An aspartate at the very end of the chain marks one edge of this binding site, beside a sheet of largely hydrophobic side chains. The target is the CUB domain of zinc metalloproteinase nas-39 from Caenorhabditis elegans, and the binder is a nanobody. All structures and binding effects here are model predictions, not experimental findings.

Target sequence: CGGYLKASNGSISSPNFPEMYPNSKTCIWEIEAPDGYHIFLNFTKFNVEGMKTECAYDYVKIGDSEKLCGEYHEALLFTTPRNRVRIEFSSDSSVERDGFFANFIAD

Starting nanobody: QVQLQESGGGLVQPGGSLRLSCAASGDFNSLLVVGWYRQAPGHQRELVAVKLGRGYEIYTESVKGRFTISRDNARKMVYLQMNSLKPEDTAVYYCNALGPGLIRVLGDEYGYWGQGTQVTVSS

Co-folded model of the target and the binder:
């Protein structure tokens, strides 16, 4: 999981999606769009273990954002300040959930 | 900064059409993403349509084929053409716009928001 993505569109997901993600996993994506573009992220599925106020166990982090966890039934949409963003997924030693799926588009 | 003002709401029969307008003041051209959201009483605010700077459009499934978002940079306007309206479309409709930055688009108060315009589809 993870990797460097130089493209104008694509997708990322937790390992094993749509099945439950494994424990003790760290995935790091670096997405690079052309100079002068911004990255639009559309998380269409998001169910990552944790208390939304703390995300002490499992999380997704987008650039310098706060850690994200919990279950969201509606889409989570983000824009980025530059043409490059680092996205991190981390799972601890226990408790798995369905994970996440996100599309990205250079704009 | 930017201020947004919606207009064009009202009462319409099922099957009817409305065109919502959103007038912007201030630095409209710096805005990266424009969109329309709606909120019915007792429900969470939901996405209706989003238009990105390069023209890519996203619609919630229930409005695909019926609603069209558009943007006029010269007039500093965002529009939502709503056709084939259904009672389920009854809600307060909000115009929204975002500049560049790491910004959560849905669910929070980030970006610029209008005050809302009521759309009522009466059967």

Numbering runs sequentially along each chain, not by an antibody scheme. Every mutation is in the binder, and each step is compared with the baseline, the best design so far.

Step 1. CDR2's L52 rests against target F40 and D107. Does L52->R compromise recognition of the target?

Result: Yes, recognition is predicted to suffer, and the baseline stays. No reliable pose emerges, so contacts cannot explain the loss. A long, charged side chain may fit poorly against the phenylalanine.

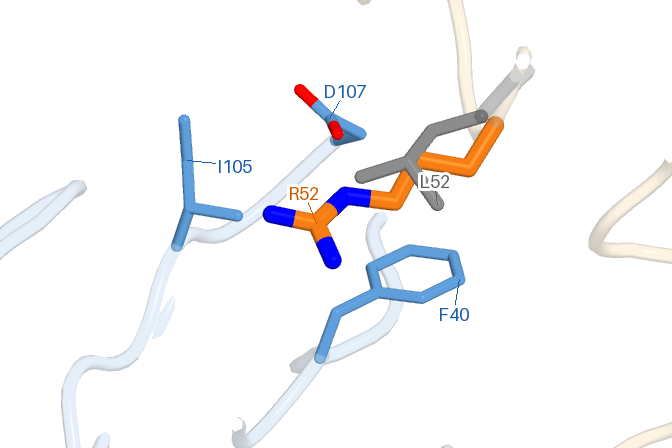
L52->R near target F40, I105 and D107, with the old side chain gray, the new one orange and target residues blue. In every panel, a dashed line is a polar contact in that particular model; only those that persist from model to model count as bonds in the text.

Step 2. CDR2's Y56 lies against target I105. Is Y56->I predicted to gain or lose affinity?

Result: Likely neither, so the baseline stays. Isoleucine touches target F40 as well as I105, while neighboring contacts with target D107 and Y37 are traded or lost. The aromatic ring appears dispensable.

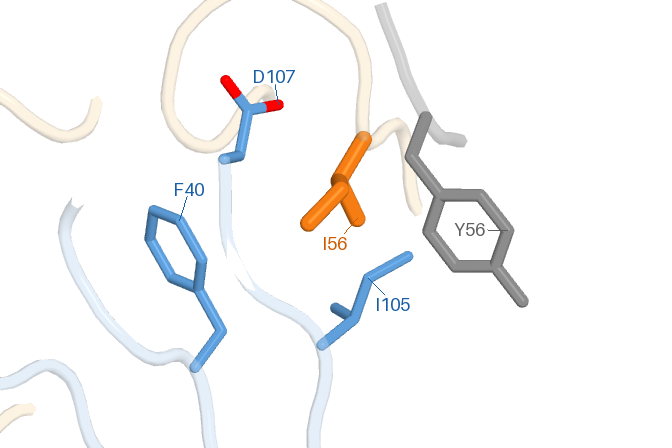
Y56->I near target F40, I105 and D107.

Step 3. CDR2's R54 touches target Y37 and D107, hydrogen-bonding to the latter through its backbone. CDR3's L102 meets target I62 and S65. How do R54->L and L102->G together alter the interaction?

Result: The predicted interaction is essentially unaltered, and neither is kept. L54 retains the backbone bond, which needs no particular side chain, while G102 only grazes target T79 to P81.

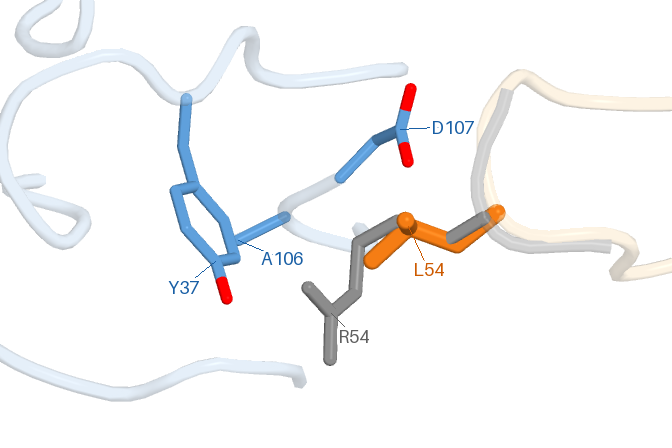
R54->L near target Y37, A106 and D107.

Step 4. CDR3's L106 leans on target E74. Is the L106->M variant predicted to bind more weakly or more strongly?

Result: The prediction is about equal, so leucine stays. Methionine, another flexible hydrophobic residue, makes the same contact.

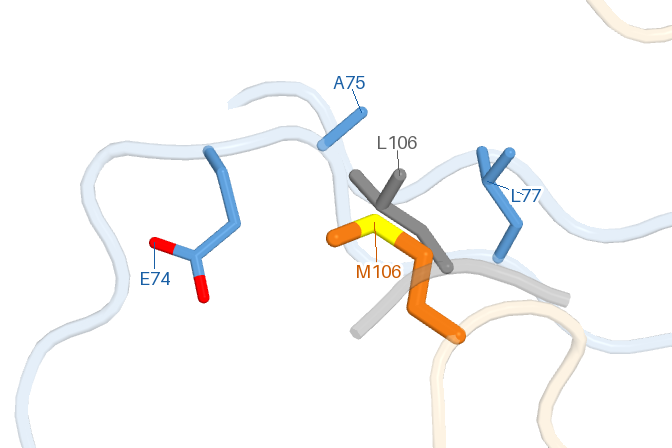
L106->M near target E74, A75 and L77.

Step 5. CDR3's G101 skims target T79 to P81, and L106 contacts target E74. Do G101->N and L106->Y compromise recognition?

Result: No, predicted recognition is unaffected, and the baseline stands. N101 remains at the fringe, while Y106 meets target T53 instead, apparently an even exchange.

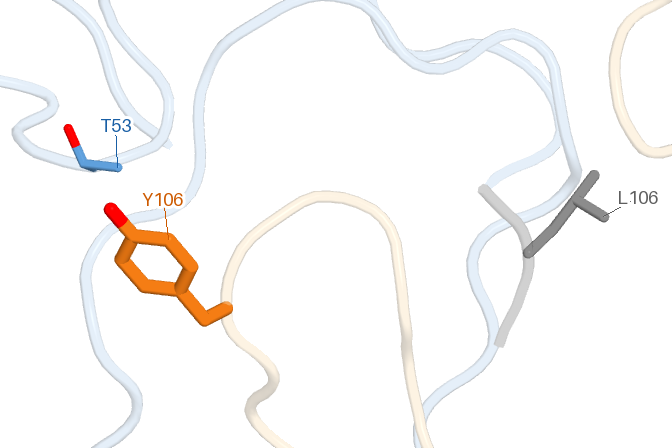
L106->Y near target T53, with the old binder overlaid on the new pose.

Step 6. Binder G101 has only its glancing contact with target T79 to P81. Is G101->T expected to gain or lose affinity?

Result: Predicted affinity holds, and glycine stays. T101 makes a backbone hydrogen bond to target T79, and binder L106 reaches target L76, yet neither brings a clear advantage.

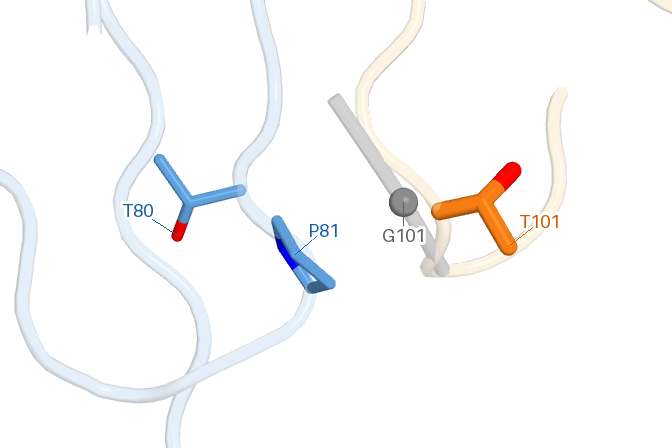
G101->T near target T80 and P81.

Step 7. CDR2's G55 just brushes target D107. How does G55->R alter the interaction?

Result: The model leaves it about the same, and the mutation is dropped. Arginine only skims target A106 and D107, forming no salt bridge. An opposite charge nearby does not guarantee pairing.

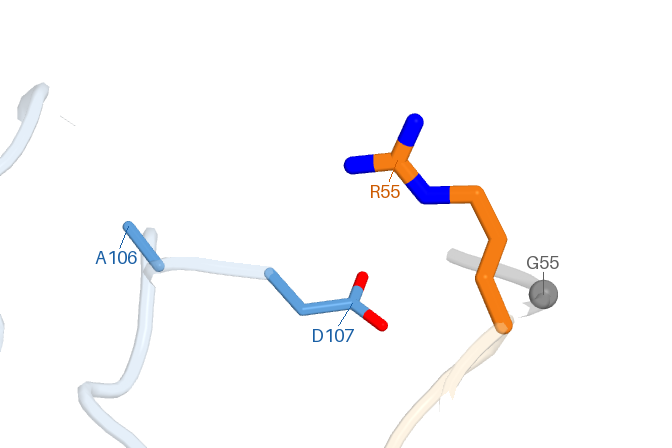
G55->R near target A106 and D107.

Step 8. Binder G101 again starts at the fringe of target T79 to P81. Would the G101->K variant be expected to bind more weakly or more strongly?

Result: Probably neither, so the baseline remains. Lysine finds no lasting partner. With asparagine and threonine also tolerated, this side chain seems to matter little in the current baseline.

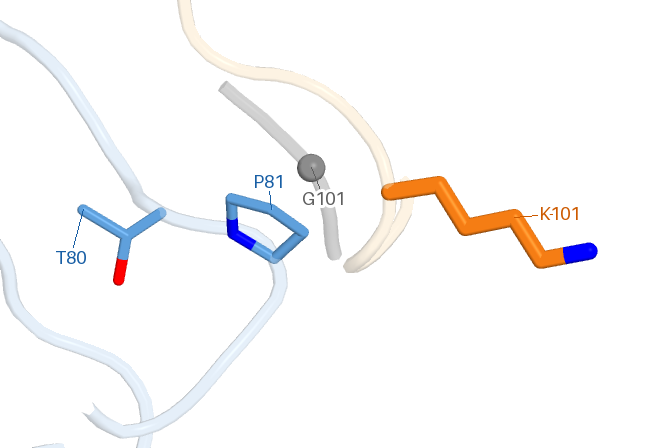
G101->K near target T80 and P81.

Step 9. Binder R54 engages target Y37 and D107, while G55 scarcely reaches D107. Do R54->N and G55->L compromise recognition?

Result: No, recognition is expected to hold, and neither is adopted. N54 keeps the backbone bond, and L55 settles against target I105 and D107. Binder L52 and G53 lose their hold on D107, perhaps cancelling the gain.

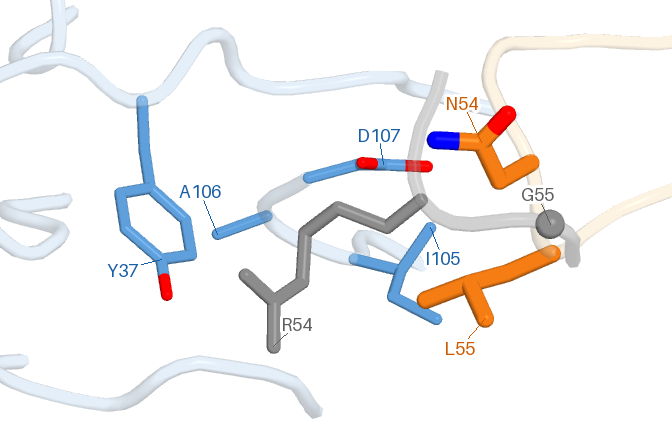
R54->N and G55->L near target Y37, I105, A106 and D107.

Step 10. Binder G55 makes little contact with target D107. Is G55->T predicted to gain or lose affinity?

Result: Likely neither, and the baseline stays. T55 hydrogen-bonds to D107 through backbone and side chain, and binder R54 forms a salt bridge there, but other CDR2 contacts disappear. Exposed polar bonds compete with water, which may limit their value.

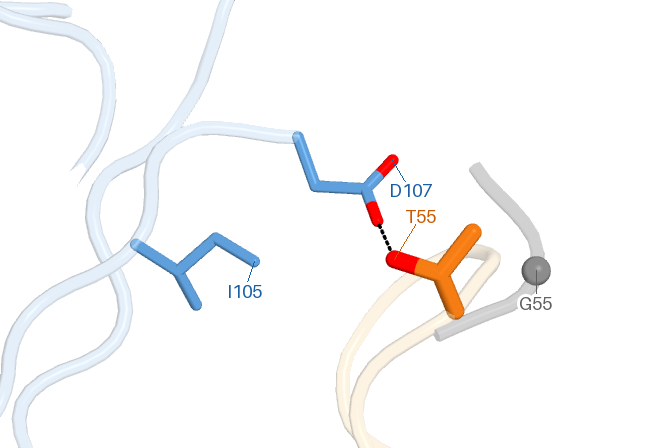
G55->T near target I105 and D107.

Step 11. CDR1's L32 sits against target H38 and T79. How does L32->F alter the interaction?

Result: Its predicted strength is about unchanged, so leucine stays. The ring keeps H38 and swaps T79 for D107, suggesting room for extra bulk but no reward for it.

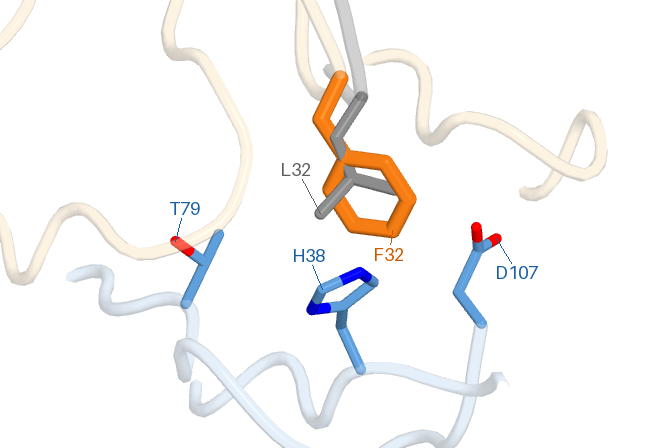
L32->F near target H38, T79 and D107.

Step 12. CDR3's V105 pairs its backbone with target L77 and touches L77 and F78. Is the V105->Y variant predicted to bind more weakly or more strongly?

Result: The two come out roughly equal in the model, and valine stays. Tyrosine has no consistent target contact, so the contacts do not explain why the prediction holds.

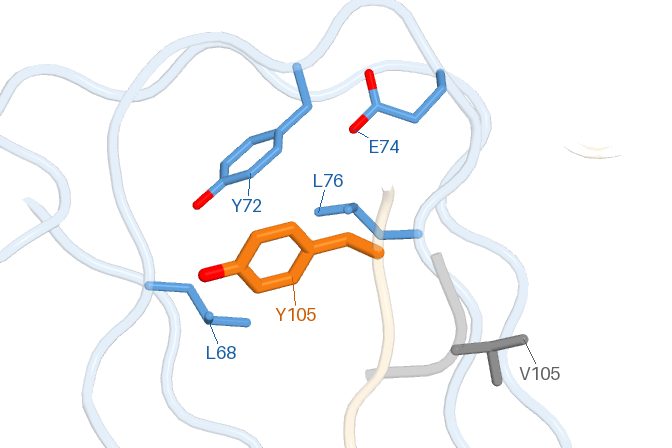
V105->Y near target L68, Y72, E74 and L76, with the old binder overlaid on the new pose.

Step 13. CDR2's G53 makes a backbone hydrogen bond to target D107, and L106 rests on target E74. Do G53->R and L106->P compromise recognition?

Result: No, predicted recognition improves, and both enter the baseline. R53 keeps its bond and adds one to the backbone of D107. P106 lies against target Y72 and L76, while binder V33 gains target F40 and binder G99 bonds to target T79. Proline may steady CDR3 against this hydrophobic patch, but neither mutation can be credited alone.

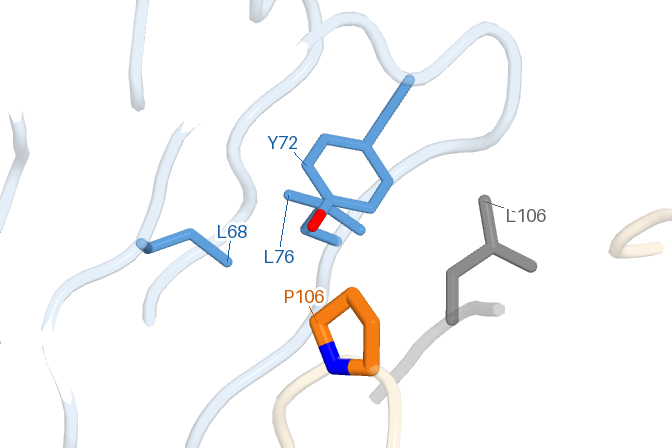
L106->P near target L68, Y72 and L76, with the old binder overlaid on the new pose.

Step 14. Binder R53 now bonds to target D107, and P106 contacts target Y72 and L76. Are R53->I and P106->V expected to gain or lose affinity?

Result: They are predicted to lose it, so R53 and P106 stay. I53 retains only its backbone bond, and V106 merely grazes target E74 and A75. Binder L32 loses target T79, and binder I103 loses target F78. Either mutation, or both, could be responsible.

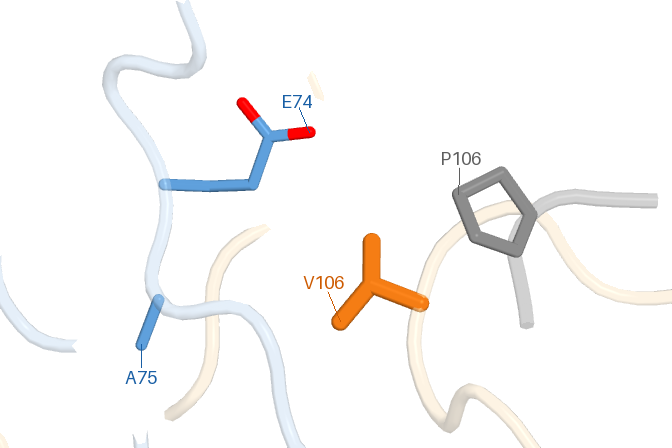
P106->V near target E74 and A75, with the old binder overlaid on the new pose.

Step 15. Binder L102 now makes a backbone hydrogen bond to target T79. How does L102->G alter the interaction?

Result: The predicted interaction is enhanced, and G102 joins the baseline. Glycine adds a backbone-to-backbone bond with T79, while binder R104 gains contact with target L77 and binder L52 with target I105. Removing the side chain may let the loop lie closer. The same mutation brought no predicted gain alongside R54->L in step 3, so its benefit probably depends on the surrounding residues.

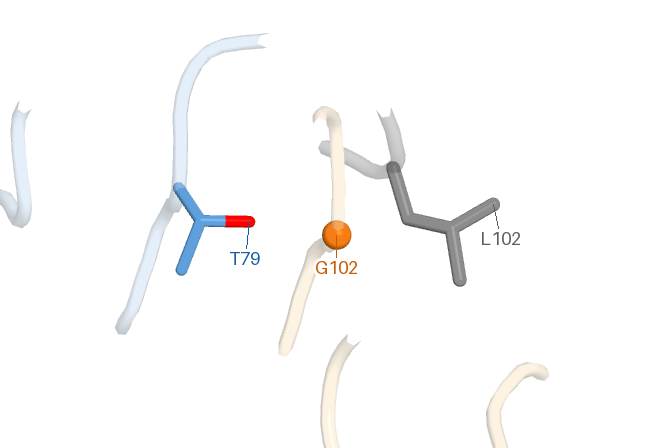
L102->G near target T79.

Step 16. CDR3's R104 pairs its backbone with target L77 and rests against it. Would the R104->L variant be expected to bind more weakly or more strongly?

Result: Predicted binding is stronger, and L104 is kept. Both contacts survive, and binder V105 reaches target L68. Leucine plausibly suits a nonpolar neighbor better than charged arginine does.

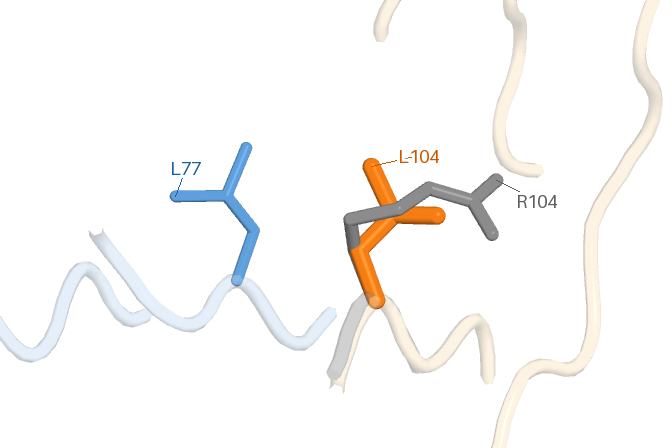
R104->L near target L77.

The best design carries G53->R, L102->G, R104->L and L106->P. It is predicted to bind far better than the starting nanobody, with a confidently modelled interface.

Final nanobody: QVQLQESGGGLVQPGGSLRLSCAASGDFNSLLVVGWYRQAPGHQRELVAVKLRRGYEIYTESVKGRFTISRDNARKMVYLQMNSLKPEDTAVYYCNALGPGGILVPGDEYGYWGQGTQVTVSS

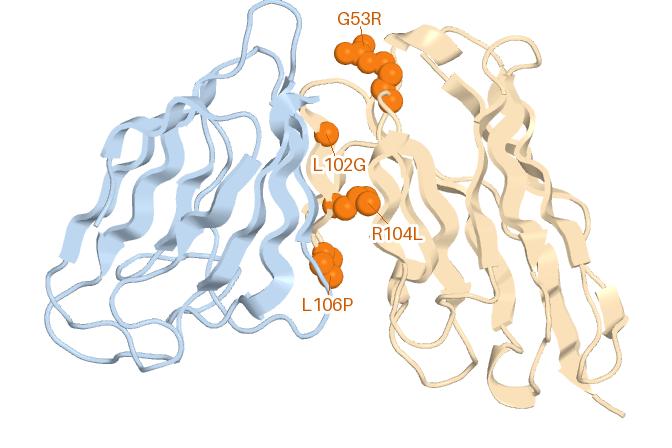
The final complex, with the target pale blue, the binder pale orange and side chains that differ from the start as orange spheres.

The predictions favor a CDR3 whose backbone pairs with the target strand at L77 and T79. In the final arrangement, that means glycine at binder position 102, leucine at 104, and nonpolar I103, V105 and P106 covering target L68, Y72, L76 and F78. Binder L32 and P100 meet target H38, while binder V33, L52 and I58 surround target F40. CDR2 holds target D107 through backbone bonds, with R53 favored together with P106.

The predictions argue against arginine at binder position 52, and against replacing R53 and P106 together with isoleucine and valine. Extra bulk or polar groups at positions 55 and 101 offer no predicted gain in the starting design.